# Editing a nanobody against 3-deoxy-manno-octulosonate cytidylyltransferase

The target was 3-deoxy-manno-octulosonate cytidylyltransferase from Desulfurobacteriaceae.

Target sequence: MNRLVVVIPARIGSTRLPRKPLIRLAGKPLIWWVVKRAKLFTDNVLVATDSVEVARVAKEAGARAAMTPSELPSGTDRVYRAVKGIECRFVINLQGDEPLVTPEHLKAVLKGLEAGANFSTVATPFRSAEEVKDPSKVKVVTDSSGFALYFSRSPIPYTRDGEIEPGNYLKHLGIYGYTKEALEKFVNWPVGRLEGLEKLEQLRILENGERIKVELVEKELHGVDTPRDVEKVNKILEKELADGL

Starting nanobody, numbered sequentially along its chain: QVKLEESGGGSVQTGGSLRLTCAASGRLFSDAIMGWFRQAPGKEREFVSGILWSGEKTGYADSVKGRFTISRDNAKNTVDLQMNSLKPEDTAIYYCAAVEFPFKLKDESFVEYWGQGTQVTVSS

Every structure below, and every gain, loss or tie, is a computational estimate rather than a measurement.

## The hydrophobic contacts of CDR2 and CDR3

The first step made Glu100Phe and Phe103Met in the binder's CDR3. Glu100 had grazed the target's Lys36, while Phe103 lay against its Trp32, Trp33 and Leu241. The ranking was essentially unchanged, and the starting design remained the template. Phe100 only brushed target Trp32, and Met103 target Leu40, but binder Lys106 gained a hydrogen bond to the backbone of target Asp243. Such gains may have offset the lost aromatic packing.

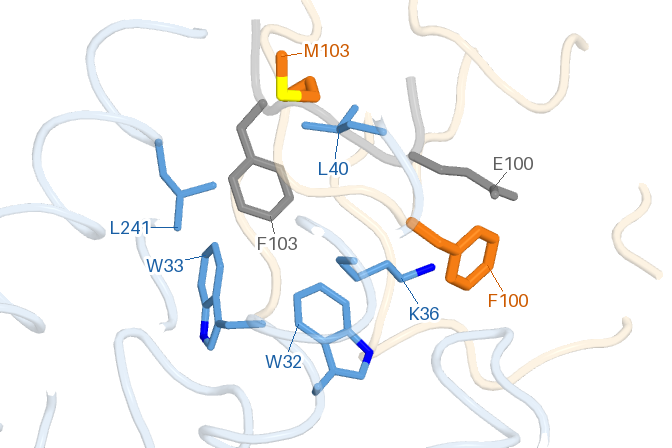
Phe103Met and Glu100Phe near target Trp32, Trp33, Lys36, Leu40 and Leu241, with old side chains gray, new ones orange and target residues blue. Each close-up shows one of several predicted models, with close polar atoms joined by dashes; the text goes by what most predictions agree on, which may be fewer bonds.

Next came Trp53Ile in CDR2 and Phe101Trp in CDR3. Trp53 had contacted target Lys28, Trp32 and Leu241, and Phe101 had rested on target Trp33, Lys36, Arg37 and Leu40. The variant ranked far worse and was discarded. It could not be placed reliably on the target, so no contacts showed which edit was responsible.

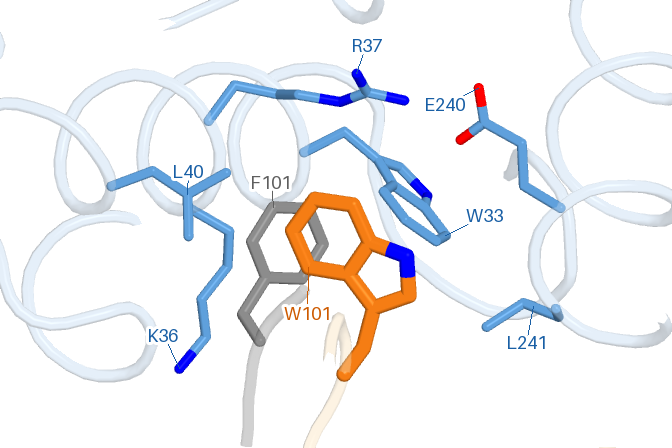
Phe101Trp with target Trp33, Lys36, Arg37, Leu40, Glu240 and Leu241.

Leu52Phe enlarged a CDR2 side chain lying against target Leu241, and Lys104Arg altered a CDR3 residue at the edge of target Gly244. This pair ranked worse and was also dropped. The binding mode was again uncertain. A rigid ring may have been too bulky at position 52, though the arginine could also have contributed.

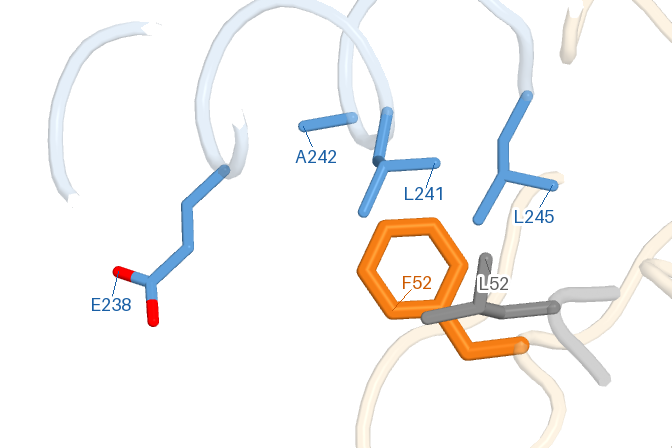
Leu52Phe with target Glu238, Leu241, Ala242 and Leu245.

Phe101Glu and Phe103Gln replaced both CDR3 rings that lay on the target helix bearing Trp33. The modelled interface held roughly level, and the template stayed. Both polar residues merely skimmed target Leu40, while binder Pro102 moved against target Trp33 and Lys36. The proline apparently covered part of the vacated surface, which may explain why the rings were dispensable here.

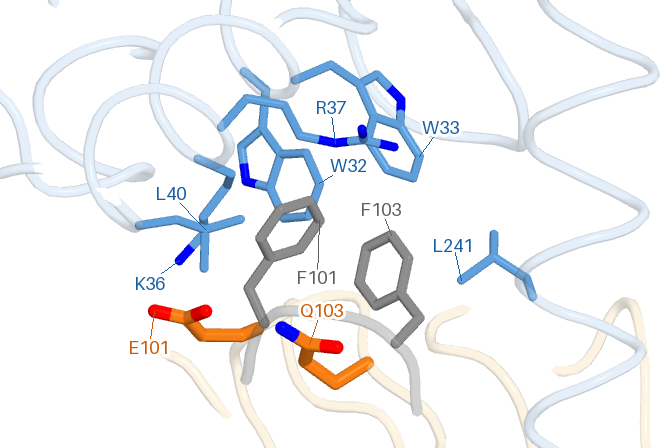
Phe101Glu and Phe103Gln with target Trp32, Trp33, Lys36, Arg37, Leu40 and Leu241.

## CDR2 and its surroundings

Leu52Thr and Trp53Leu shrank the two CDR2 residues that shared target Leu241. The modelled interface improved, and this variant became the template. Thr52 hydrogen-bonded to target Glu238 while touching Leu241 and Leu245, and Leu53 settled against target Trp33 and Leu241. Binder Ser54 also gained a hydrogen bond to Glu238, and binder Lys57 reached target Ala242. The smaller pair probably let the loop sit closer to the target's C-terminal helix, where threonine could offer a hydroxyl to the carboxylate and a methyl to the leucines.

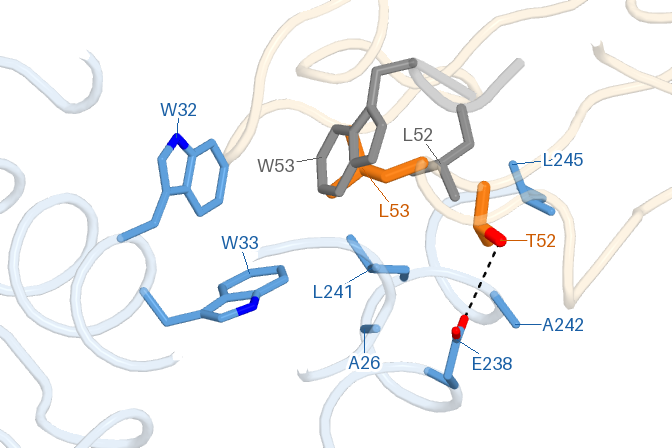
Trp53Leu and Leu52Thr with target Trp32, Trp33, Glu238, Leu241, Ala242 and Leu245.

The following step combined Asp31Asn in CDR1 with Ser54Gly, Glu56Asp and Gly59Ile in CDR2. Asp31 had formed a salt bridge with target Lys28. Ser54 had bonded to target Glu238, Glu56 had leaned on the same residue, and Gly59 had just reached target Leu245. The result ranked far worse and was rejected. Asn31 hydrogen-bonded to target Trp32, Lys36 and the Glu60 backbone, and Ile59 met Leu245. However, the salt bridge vanished, positions 54 and 56 disengaged, and binder Lys106 lost its backbone bond to target Gly244. These losses presumably outweighed the new contacts.

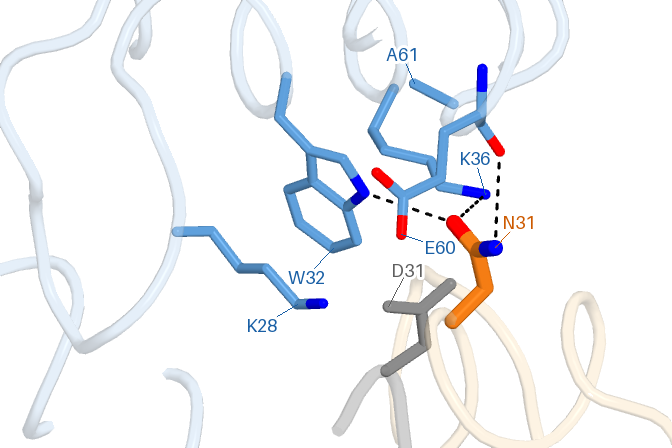
Asp31Asn with target Lys28, Trp32, Lys36 and Glu60.

Gly50Asp, Leu53Arg and Thr58Val in CDR2 were then joined by Pro102Glu in CDR3. Gly50 and Thr58 had bordered target Leu245, Leu53 had sat on target Trp33 and Leu241, and Pro102 on target Leu40. The ranking fell steeply, so the template was kept. No dependable pose emerged. Placing charges beside these hydrophobic residues was a plausible cause, since burying a charge costs it its hydration.

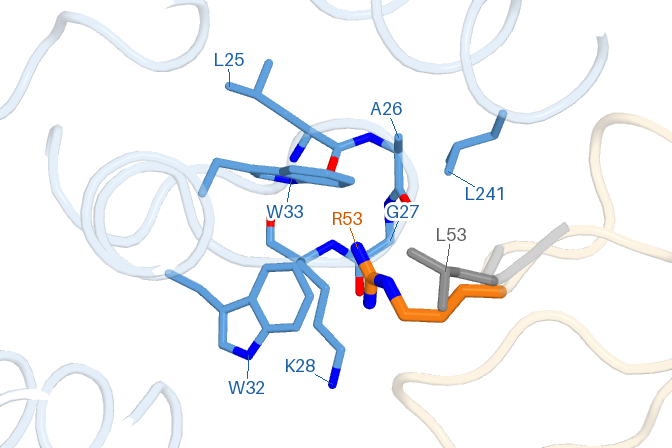
Leu53Arg, laid onto the template's pose, with target Lys28, Trp32, Trp33 and Leu241.

Ile51Val trimmed a CDR2 residue that grazed target Leu245, and Lys57Ser shortened one lying along target Glu238 and Ala242. The pair ranked better and was carried forward. Val51 remained marginal, whereas Ser57 kept both contacts and hydrogen-bonded to Glu238 through its backbone and side chain. Binder Thr52 now also reached Ala242. The contacts pointed to the serine as the likelier contributor, its short side chain bringing a donor close to the carboxylate.

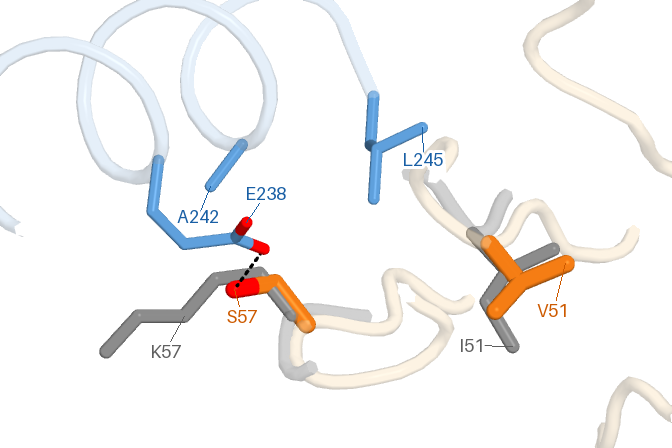
Lys57Ser and Ile51Val with target Glu238, Ala242 and Leu245.

## The loops around target Glu238 and the C terminus

Leu53Phe, Ser54Arg, Phe101Asn and Lys106Asn were made together. Leu53 and Phe101 had flanked target Trp33, Ser54 had touched target Ala26 and bonded to Glu238, and Lys106 had bonded to the backbone of target Asp243 and Gly244. The modelled interface deteriorated, and the edits were dropped. Phe53 shifted toward target Lys28 and Trp32, Asn101 bonded to the backbone of target Lys36, and Asn106 preserved the lysine's contacts. Arg54 found no lasting partner, and binder Thr52 lost its hold on target Glu238, Leu241 and Ala242. The larger CDR2 residues may have displaced that loop.

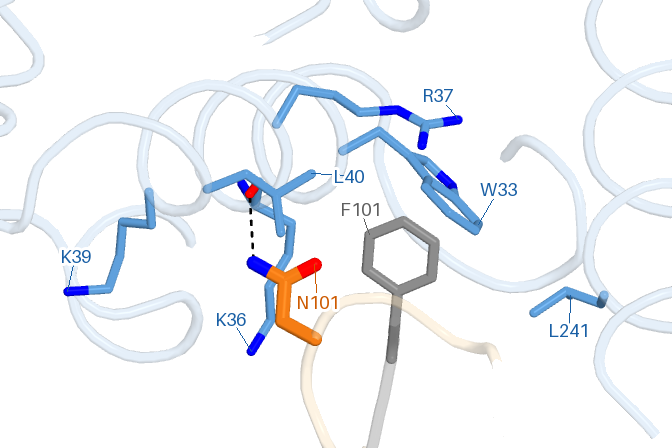
Phe101Asn with target Trp33, Lys36, Arg37, Lys39, Leu40 and Leu241.

Ser54Asn lengthened the residue between target Ala26 and Glu238, while Pro102Gly removed the ring resting on target Leu40. This variant ranked far worse and was set aside. Asn54 still touched Ala26, but neither it nor binder Thr52 bonded to Glu238, and Gly102 lost contact. A new salt bridge from binder Glu100 to target Lys36 did not rescue the design. Both a disturbed CDR2 and a more flexible CDR3 could have contributed.

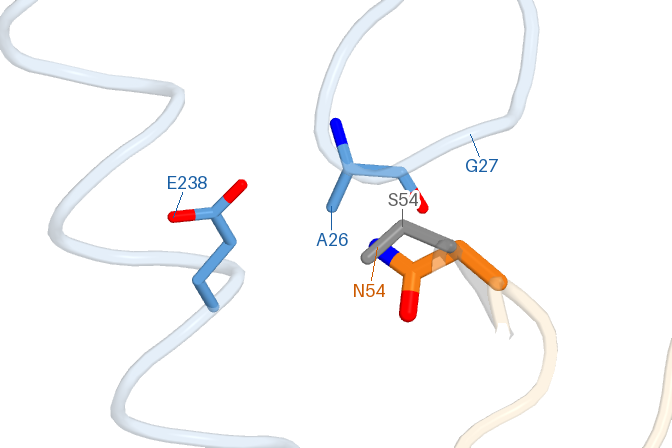
Ser54Asn with target Ala26, Gly27 and Glu238.

Another step paired Ser30Asp in CDR1 with Phe103Lys, Lys106Arg and Phe110Ala in CDR3. Ser30 had brushed target Lys28, and Lys106 had engaged target Asp243, Gly244 and Leu245. Neither phenylalanine had a persistent contact in this template. The design ranked better and became the new template. Asp30 hydrogen-bonded to Lys28 through its backbone. Arg106 kept the Gly244 bond and exchanged the Asp243 bond for one to the backbone of Leu245, which the binder's framework Phe47 also contacted. Lys103 and Ala110 stayed clear of the target. An acid near Lys28 and an arginine near the C-terminal carboxylate were both chemically reasonable, but no single edit could be credited.

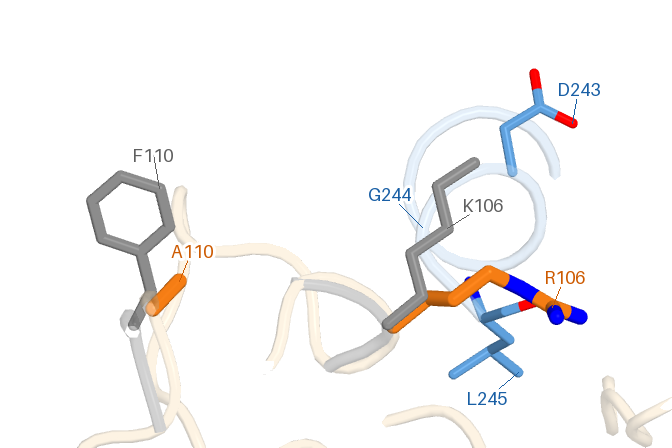
Lys106Arg and Phe110Ala, with target Asp243, Gly244 and Leu245.

Ser54Asn was then combined with Glu56Lys. Ser54 had bonded to target Glu238, while Glu56 had held a like charge close to it. The modelled interface deteriorated sharply, leaving the template in place. Lys56 formed a salt bridge with Glu238, and Asn54 bonded to both Glu238 and the backbone of target Ala26. Yet binder Thr52 lost its Glu238 bond and its contact with target Ala242. The edited residues apparently gained partners at their neighbour's expense.

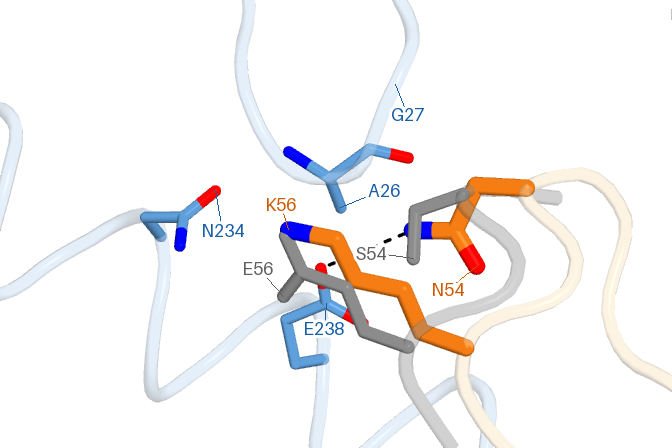
Ser54Asn and Glu56Lys with target Ala26, Gly27, Asn234 and Glu238.

Met34Ala, at a CDR1 position with no stable target contact, accompanied Ser54Asn beside target Ala26 and Glu238. The variant ranked far below the template and was not kept. Ala34 remained out of contact and Asn54 made the same bonds as before. Binder Thr52 again let go of Glu238 and Ala242, and binder Leu53 left target Trp33 for Lys28. The recurrence implicated the asparagine, although losing methionine could have loosened the nanobody's core.

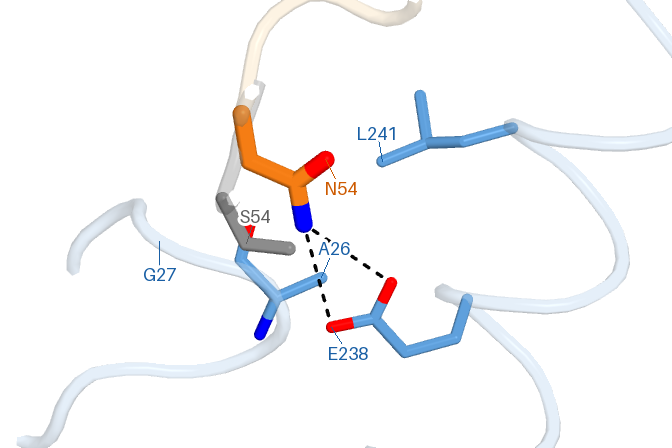
Ser54Asn with target Ala26, Gly27, Glu238 and Leu241.

Leu28Gly in CDR1 and Val99Gly in CDR3, both away from the target, were tested with Val51Ile and Ser54Asn. Val51 had grazed target Leu245, and Ser54 had spanned target Ala26 and Glu238. The ranking dropped heavily, and the template stood. Ile51 remained peripheral and the glycines made no steady contacts. Asn54 bonded to Ala26 and Glu238, while binder Thr52 lost the same contacts once more. Ser54Asn was never tested alone, but every variant carrying it showed this loss, suggesting that the longer amide pushed CDR2 out of position.

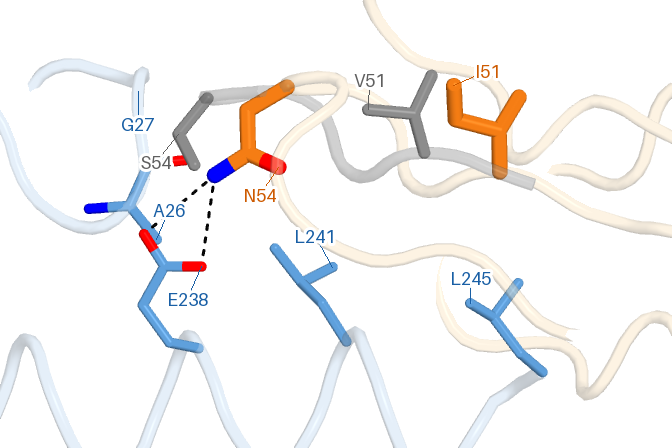
Ser54Asn and Val51Ile with target Ala26, Gly27, Glu238, Leu241 and Leu245.

## What the target wants from a binder

The best design carried Ser30Asp, Ile51Val, Leu52Thr, Trp53Leu, Lys57Ser, Phe103Lys, Lys106Arg and Phe110Ala. It ranked far better than the start, with a confidently predicted interface.

Final sequence: QVKLEESGGGSVQTGGSLRLTCAASGRLFDDAIMGWFRQAPGKEREFVSGVTLSGESTGYADSVKGRFTISRDNAKNTVDLQMNSLKPEDTAIYYCAAVEFPKKLRDESAVEYWGQGTQVTVSS

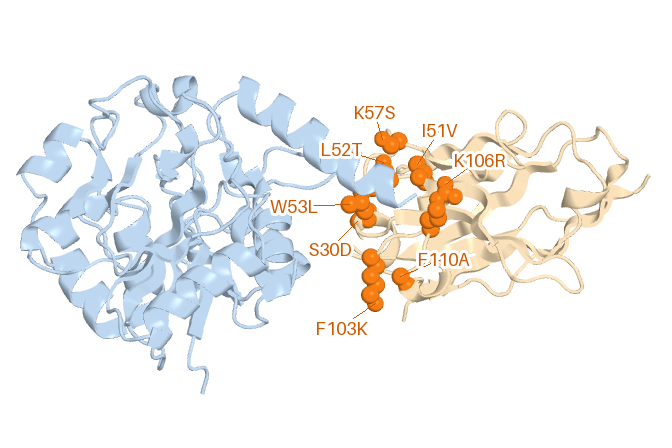
The whole final complex, with the target pale blue, the binder pale orange and side chains that differ from the start as orange spheres.

The predictions favor small hydroxyl-bearing residues at binder positions 52, 54 and 57, all hydrogen-bonding to target Glu238, with leucine at 53 against target Trp33 and Leu241. In CDR1, they favor keeping Asp31 paired with target Lys28, with Asp30 alongside. In CDR3, binder Leu105 and Arg106 held target Gly244 through backbone bonds and joined framework Phe47 around target Leu245. Binder Phe101 and Pro102 covered the target helix from Trp33 to Leu40, although the rings at 101 and 103 could be replaced together without a clear penalty.

The predictions argue against replacing Ser54, since every variant with glycine, arginine or asparagine there ranked worse. More tentatively, they disfavor bulk at 52, charge at 53 and removing Pro102. An added hydrogen bond or salt bridge did not lift any design in which binder Thr52 lost its hold on target Glu238.